Here are the two chains, target first, then the nanobody we start from.

Target, a ferredoxin: MAKVKSEDKEIEVKDGDFIKDACEEIGVIIACADGTCGVCKVEVEEGMENLNEINEAEKEMGCEGNERLGCQCKIKKGEIKINPVF
Starting nanobody: EVQLVESGGGLVRAGGSLRLSCAASLRPSSSIDIIWGWFRQDPGKEREFVAAISAETGRSSYPDSVKGRFTISKDNARNAVYLQMNNLKPEDTAVYYCAVILRDKRTGRYEIYWGQGTQVTVSS

Folding the sequences together gives this model.
Amino acid sequence: MAKVKSEDKEIEVKDGDFIKDACEEIGVIIACADGTCGVCKVEVEEGMENLNEINEAEKEMGCEGNERLGCQCKIKKGEIKINPVF
Amino acid sequence: EVQLVESGGGLVRAGGSLRLSCAASLRPSSSIDIIWGWFRQDPGKEREFVAAISAETGRSSYPDSVKGRFTISKDNARNAVYLQMNNLKPEDTAVYYCAVILRDKRTGRYEIYWGQGTQVTVSS
Repeated sequence: MAKVKSEDKEIEVKDGDFIKDACEEIGVIIACADGTCGVCKVEVEEGMENLNEINEAEKEMGCEGNERLGCQCKIKKGEIKINPVF
Repeated sequence: EVQLVESGGGLVRAGGSLRLSCAASLRPSSSIDIIWGWFRQDPGKEREFVAAISAETGRSSYPDSVKGRFTISKDNARNAVYLQMNNLKPEDTAVYYCAVILRDKRTGRYEIYWGQGTQVTVSS
């Protein structure tokens, strides 16, 4: 089981699964699932290497540095720590 | 129940500008985060994100397709959000929707309310 963490929450996610439901539990706004929505943007503070590669939709949404879209990320294994941008 | 009213759409030549407005019937509260958004949709296509702004912090986000041309702004006193659209292109033609997202600061639970949309048409 992988883990998605925030300042005050820790959510278990099956290895290889999308993290969007965990992100939503943390308070990330999920307005659409396909990466066309910038409100689901998160900053990945720890564990970026445990996520799938950034995709074209995320790049078009202006994700840079440690930014990802919460609806686009799958966690391969291990743990990540995120902070909602909005 | 939150009601949203968009205005400011219309027909404009390529290279022109429009300013969209949206006002919400809501009661501000220190326990609620307010995030404003603009989205757009062509017939037969999925709704596309255009811009968002936090009412509290003023932080905004844009996709690359509009960055540098569009500016989202807010007026907290009027419970309103605006979209200044400059250097318009035919591909910006769409129905534009205002959205407001109300999130409980304590729990993280949120609701999204959508406007009915305003047409923007950019002719070459």

Ferredoxins are small iron-sulfur proteins that carry electrons. Everything I describe, structures and binding outcomes alike, comes from a structure prediction model, and nothing here has been measured in a lab.

The site on the target has two characters. One is greasy: Ile29, Ile30, Ala31, Val39, Val85 and Phe86. The other is acidic, with Glu24 and Glu25 on one side and Glu43, Glu60 and Glu64 elsewhere, plus Lys41 as a positive spot. In the starting model, the nanobody's CDR1 residue Ile35 rests against the target's Ile29 and Phe86. From CDR2, Arg59 forms a salt bridge with the target's Glu43 and Glu67, while Ser61 hydrogen-bonds to its Lys41. From CDR3, Arg103 reaches the backbone of Gly27 and Phe86, and Tyr110 hydrogen-bonds to Glu24 and to the backbone of Ile30. The framework residue Phe49 covers Cys37, Gly38 and Met61. This design is our first current lead.

Trial 1 makes two swaps, Ser60 to Phe and Tyr110 to Pro. Predicted affinity stays about level, so the current lead stands. Phe60 grazes the target's Phe86 no more firmly than Ser60 did. Pro110 gives up the hydrogen bonds to Glu24 and the Ile30 backbone but still touches Ile29. The binder's Arg103 now leans on Ile29 as well, which may offset part of the loss.

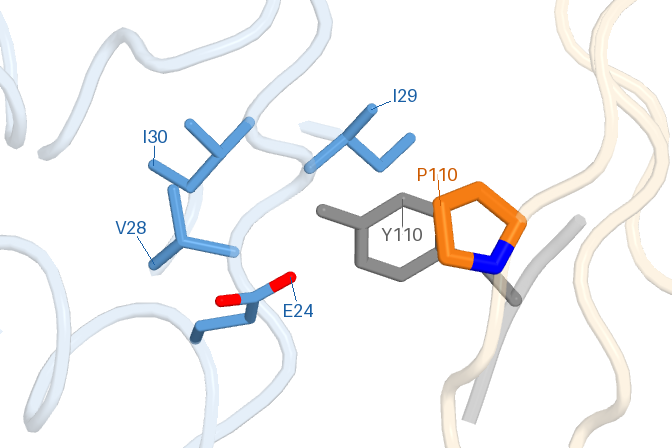
Close-up of Tyr110 to Pro, with the old side chain in gray, the new one in orange, and the target's Glu24, Val28, Ile29 and Ile30 in blue. Each close-up shows one of several predicted models, with close polar atoms joined by dashes; the text goes by what most predictions agree on, which may be fewer bonds.

Trial 2 is a single swap in CDR3, Ile112 to His. It is predicted to impair binding, and the current lead stays. Ile112 sits against the target's Ala31; His112 only grazes Ala31 and Ile29. A polar ring may be a poorer partner for these greasy residues, though the contact at stake is small.

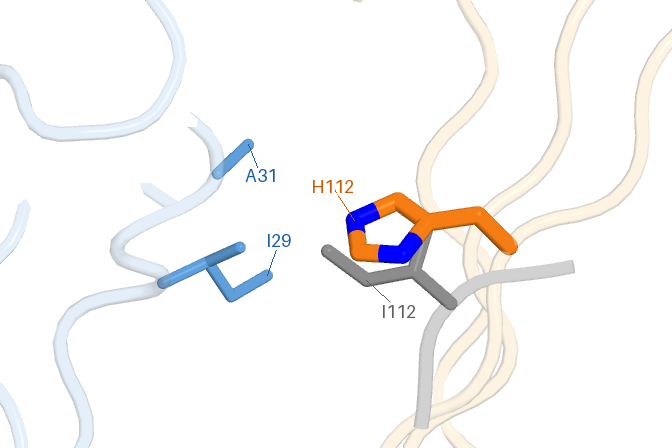
Close-up of Ile112 to His beside the target's Ile29 and Ala31.

Trial 3 swaps Thr107 to Ile, also in CDR3. By the score it is neither superior nor inferior, and the current lead is kept. Thr107 has only a glancing touch on the target's Lys9, and Ile107 has no lasting contact at all. With so little at stake, a flat result is unsurprising.

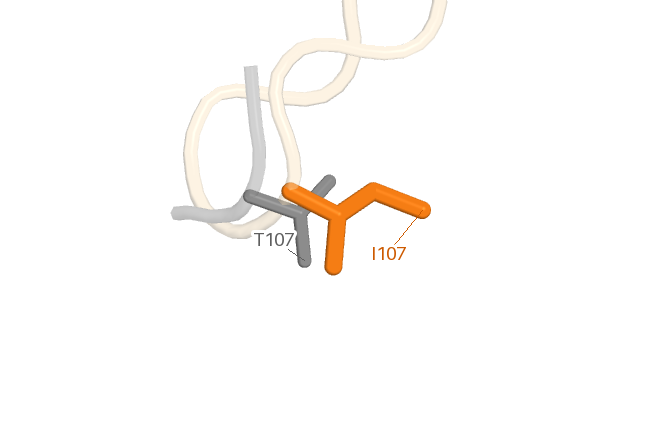
Close-up of Thr107 to Ile, where no target residue is close enough to be drawn.

Trial 4 swaps Ser54 to Tyr in CDR2. It is expected to bind about as well as the current lead, which remains in place. Ser54 brushes the target's Phe86, whereas Tyr54 settles against it. One more aromatic contact at this spot seems to add little.

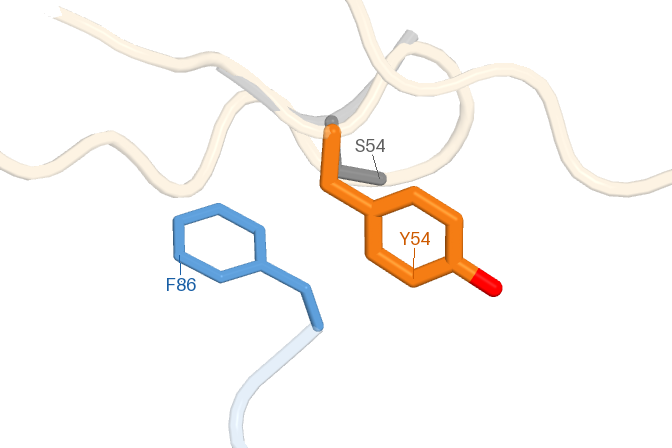
Close-up of Ser54 to Tyr beside the target's Phe86.

Trial 5 combines Ser54 to Tyr, Arg59 to Ile and Tyr110 to Phe. The trio is expected to be a much weaker binder, and the current lead stays. Tyr54 was neutral by itself, so suspicion falls on the other two, or on the combination. Ile59 has no charge with which to hold the target's Glu43 and Glu67, and it merely skims Val85 and Phe86. Phe110 loses the hydrogen bonds of Tyr110, yet still covers Glu24, Ile29 and Ile30.

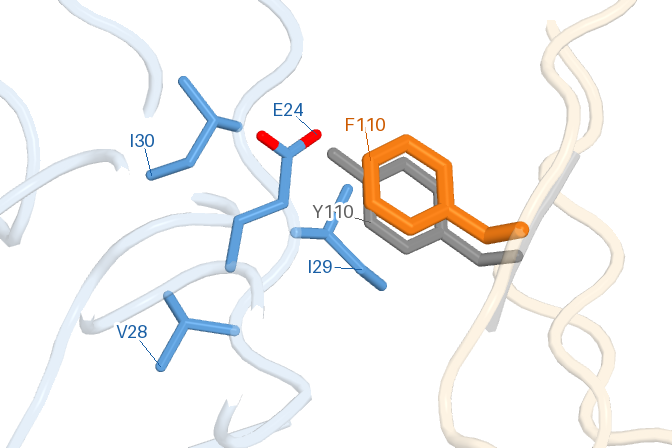
Close-up of Tyr110 to Phe with the target's Glu24, Val28, Ile29 and Ile30.

Trial 6 brings in Ser54 to Asp, Arg109 to Glu and Ile112 to Thr. Predicted affinity barely moves, and the current lead holds. Asp54 rests on the target's Phe86, residue 109 is free of the target before and after, and Thr112 loses touch with Ala31. Losing that last contact seems tolerable, at least in this company.

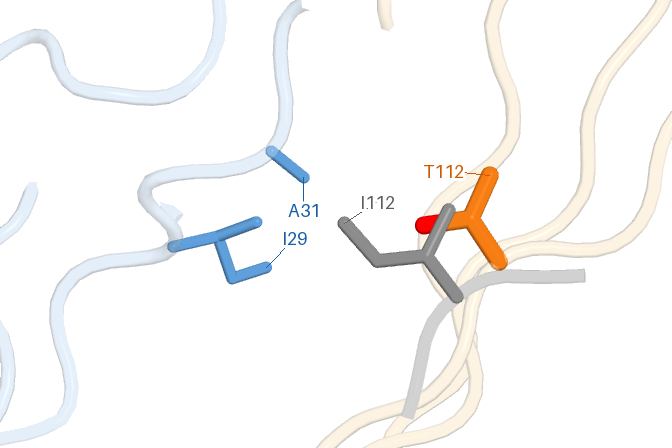
Close-up of Ile112 to Thr near the target's Ile29 and Ala31.

Trial 7 swaps Arg103 to Pro in CDR3. It is predicted to destabilize the complex, and we keep the current lead. Arg103 hydrogen-bonds to the backbone of the target's Gly27 and Phe86; the proline side chain has no polar group to do that. Nearby, the binder's Ile101 leaves Ile29 and Tyr110 leaves Glu24. New hydrogen bonds from the binder's Arg59 and Lys67, to the backbone of Val85 and Gly62, don't make up the difference.

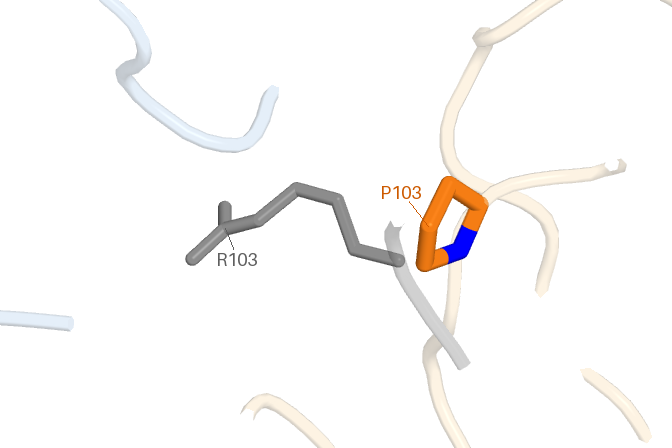
Close-up of Arg103 to Pro, the old binder laid onto the new pose, with no target residue close enough to be drawn.

Trial 8 joins Arg59 to Ser, Gly108 to Asp and Tyr110 to Leu. The set is inferior by the score, so the current lead is unchanged. Ser59 cannot replace the salt bridge to the target's Glu43 and Glu67, a likely part of the cost. Asp108 grazes Glu24, and Leu110 keeps Ile29 but drops the hydrogen bonds. The three shares can't be separated.

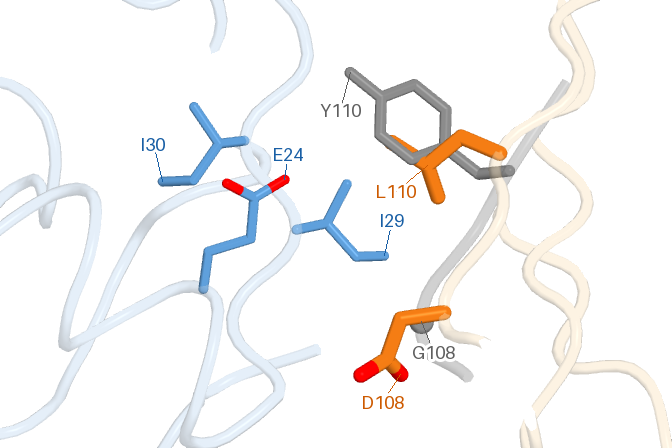
Close-up of Tyr110 to Leu and Gly108 to Asp, the old binder laid onto the new pose, with the target's Glu24, Ile29 and Ile30.

Trial 9 tests Ala52 to Leu, Arg103 to Lys and Tyr110 to Arg together. Predicted affinity falls, and the current lead remains. Leu52 does add the target's Val39 to its contact with Phe86. Lys103, however, keeps only the Gly27 backbone hydrogen bond, and Arg110 keeps only the Ile29 contact. Replacing an aromatic ring with a charged chain over greasy residues may be part of the problem.

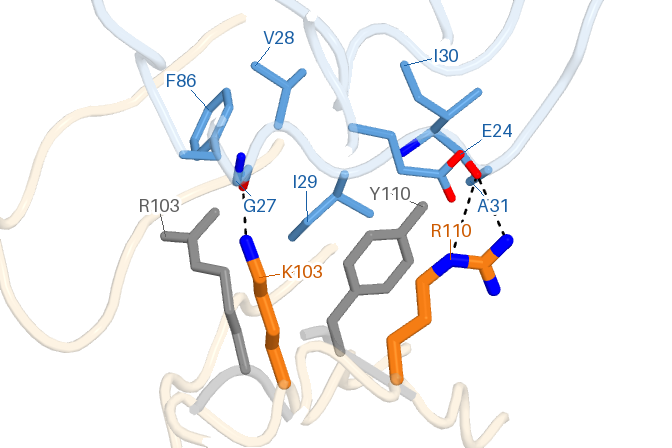
Close-up of Tyr110 to Arg and Arg103 to Lys, with target residues including Glu24, Gly27, Ile29, Ile30 and Phe86.

Trial 10 returns to position 112 with Ile112 to Glu. It scores about even with the current lead, which stays. Glu112 only skims the target's Ala31, and Arg103 picks up Ile29. So a weakened Ala31 contact does not by itself explain why His112 did worse in trial 2; the contacts leave that open.

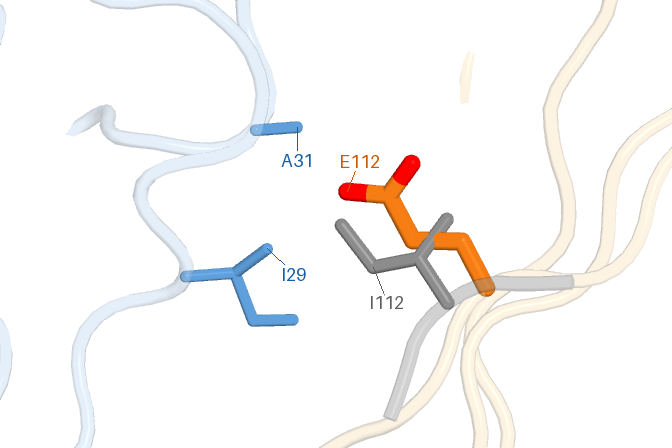
Close-up of Ile112 to Glu beside the target's Ile29 and Ala31.

Trial 11 pairs Lys105 to Arg with Gly108 to Asn, both in CDR3. The pair is predicted to improve binding and becomes the current lead. Gly108 barely meets the target's Gly27. Asn108 sits on Ile26 and Gly27 and hydrogen-bonds to the backbone of Ile26, using a polar side chain that glycine lacks. Residue 105 has no steady contact in either form, so Asn108 is the likelier contributor, though the two were not tested apart.

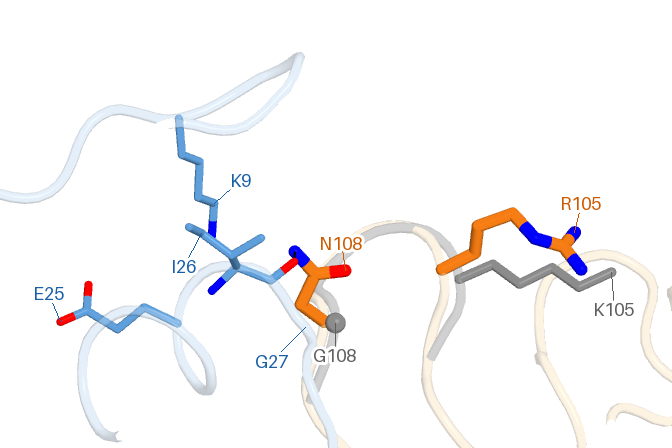
Close-up of Gly108 to Asn and Lys105 to Arg with the target's Lys9, Glu25, Ile26 and Gly27.

Trial 12 swaps the new Asn108 to Ile. The result is a near tie, and the current lead, with Asn108, is retained. Ile108 loses the hydrogen bond to the Ile26 backbone but spreads over the target's Glu25, Ile26 and Gly27. The added greasy contact may compensate for the lost polar one.

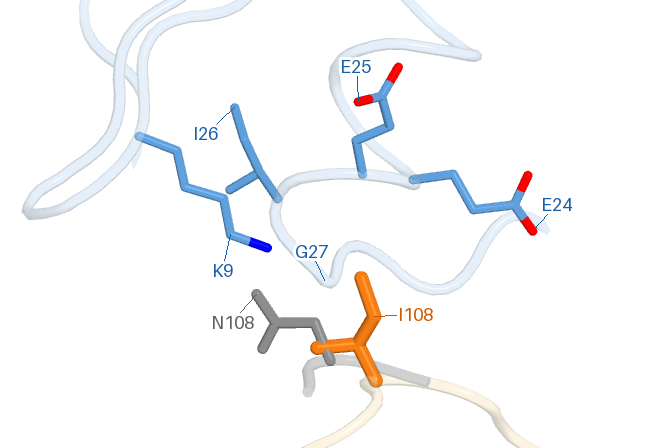
Close-up of Asn108 to Ile with the target's Lys9, Glu24, Glu25, Ile26 and Gly27.

Trial 13 carries Glu56 to Ser, Arg103 to Gln and Tyr110 to Phe. It is expected to be a stronger binder and takes over as the current lead. Gln103 keeps the hydrogen bond to the target's Gly27 backbone, gives up the one to Phe86, and rests on Ile29. Phe110 trades its hydrogen bonds for contact with Ile29, Ile30 and Ala31, a good match for a purely greasy ring. Residue 56 touches nothing steadily before or after. The credit belongs to the set.

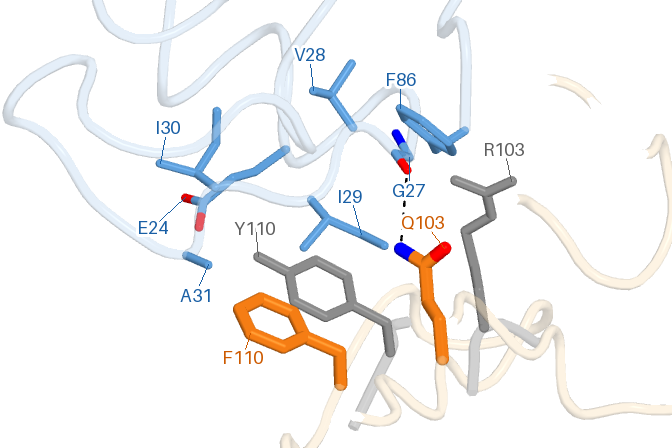
Close-up of Tyr110 to Phe and Arg103 to Gln, with target residues including Gly27, Ile29, Ile30, Ala31 and Phe86.

Trial 14 puts Ser54 to Met alongside Ile101 to Trp. The complex is predicted to be strongly destabilized, and the current lead stays. Met54 gains the target's Phe86. Trp101 keeps Val39 and reaches Ala31 but loses Ile29, while the binder's Phe110 lets go of Ile30. The larger side chain at 101 may crowd its neighbors.

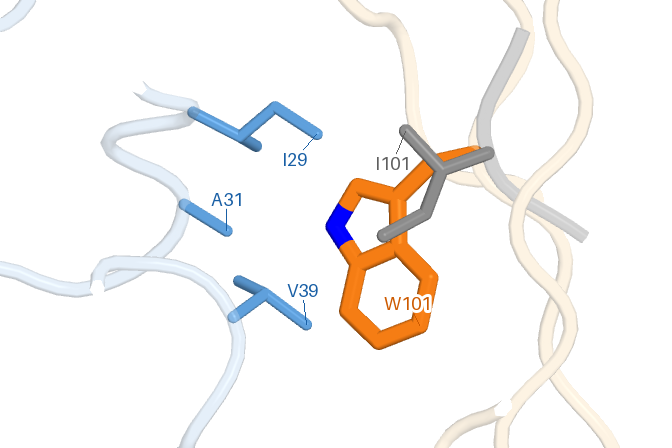
Close-up of Ile101 to Trp with the target's Ile29, Ala31 and Val39.

Trial 15 couples Ile35 to Met with Ser60 to Asp. The pair is predicted to bind less well, so the current lead is kept. Met35 holds the target's Phe86 but exchanges Ile29 for Val39, and Ile101 loses its own hold on Val39. Asp60 still only brushes Phe86. The contacts hint at a disturbed greasy patch, without showing which swap is responsible.

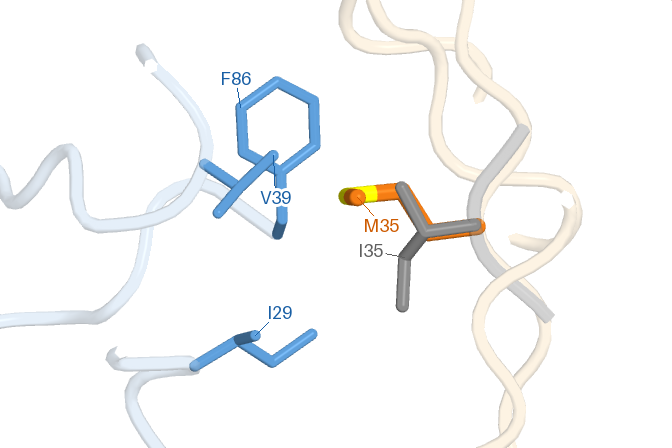
Close-up of Ile35 to Met with the target's Ile29, Val39 and Phe86.

Trial 16 swaps Ala52 to Trp in CDR2, alone. It is superior by the score and becomes the current lead. Ala52 touches only the target's Phe86. Trp52 covers Phe86 and Val39 and hydrogen-bonds to the backbone of Cys37. A large aromatic side chain that can also hydrogen-bond seems to suit this spot, and here the gain belongs to one swap.

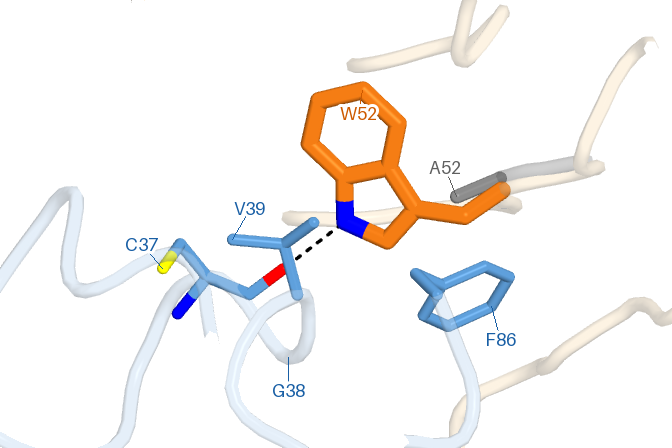
Close-up of Ala52 to Trp with the target's Cys37, Gly38, Val39 and Phe86.

Trial 17 swaps Ser61 to Gly. Predicted affinity drops sharply, and the current lead stays. Ser61 hydrogen-bonds to the target's Lys41 and rests on Lys41 and Phe86. Gly61, with no side chain to offer, only grazes Phe86. The lost hydrogen bond is the likely reason.

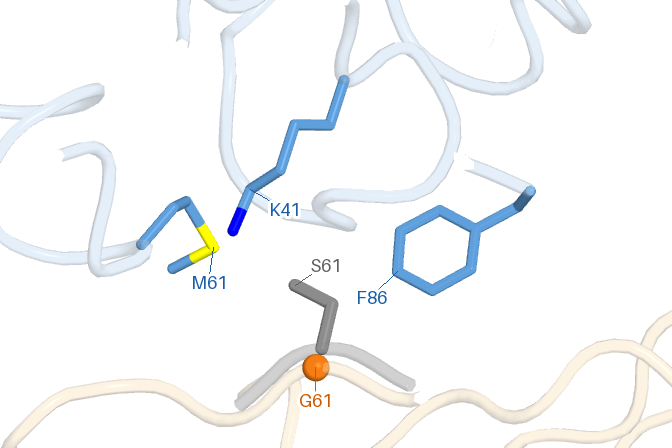
Close-up of Ser61 to Gly with the target's Lys41, Met61 and Phe86.

Trial 18 tests Ile101 to Trp on its own. It is expected to be a far weaker binder, and the current lead is untouched. Ile101 nestles against the target's Ile29 and Val39. With Trp101 the model no longer settles on a trustworthy arrangement, so there are no new contacts to interpret. Excess bulk is a reasonable guess.

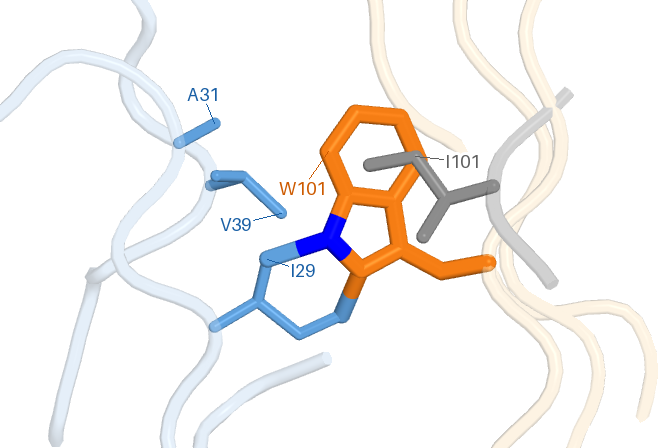
Close-up of Ile101 to Trp with the target's Ile29, Ala31 and Val39.

Trial 19 swaps Asn108 to Arg and Phe110 back to Tyr. The double swap is predicted to impair binding, and the current lead stays. Arg108 gives up the hydrogen bonds Asn108 makes to the backbone of the target's Glu24 and Glu25, making one to Gly27 instead. Tyr110 regains the Ile30 backbone hydrogen bond but loses Ala31. Weaker contacts at both positions may add up, and neither can be blamed alone.

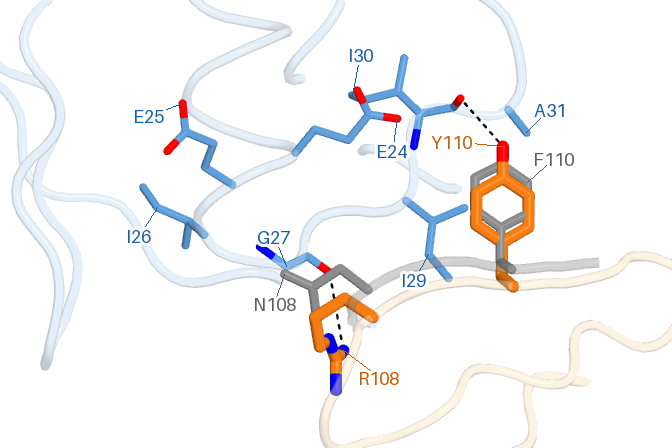
Close-up of Phe110 to Tyr and Asn108 to Arg, with target residues including Glu24, Glu25, Gly27, Ile30 and Ala31.

That leaves the lead from trial 16 as the best design overall, predicted to bind far more strongly than the start. It carries Trp52, Ser56, Gln103, Arg105, Asn108 and Phe110.

Final nanobody: EVQLVESGGGLVRAGGSLRLSCAASLRPSSSIDIIWGWFRQDPGKEREFVAWISASTGRSSYPDSVKGRFTISKDNARNAVYLQMNNLKPEDTAVYYCAVILQDRRTNRFEIYWGQGTQVTVSS

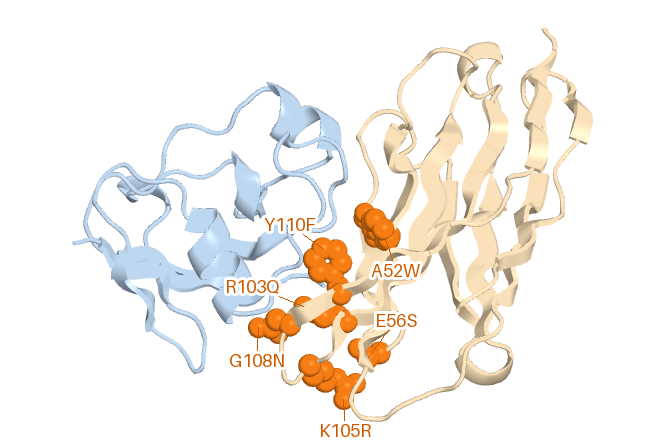
The whole final complex, target in pale blue and binder in pale orange, with the side chains that differ from the start shown as orange spheres.

So what does this target want from a binder? The predictions favor a broad aromatic at 52, over the target's Val39 and Phe86; Trp52 is the clearest gain because it was tested alone. They favor keeping Ser61, whose small polar side chain meets Lys41, and a medium-sized greasy residue at 101, where Trp fails both alone and in company.

Other lessons are softer. At 108, Asn arrives with a gain and Ile matches it, while Asp and Arg appear only in losing sets. At 110, Phe belongs to one winning set and one badly losing set, so its value depends on its partners. At 103, a side chain that reaches the Gly27 backbone looks useful: Pro loses that link and binding is predicted to suffer, while Gln keeps it within a winning set. Yet Lys also keeps it in a losing one, so the link isn't enough by itself. Arg59, facing the acidic Glu43, looks worth keeping, since both sets that remove it lose, though it was never tested alone.

As for what to avoid, the predictions disfavor excess bulk at 101, an empty glycine at 61 and His at 112. They also give little reason to spend effort on 54, where extra contact with Phe86 never brings a gain.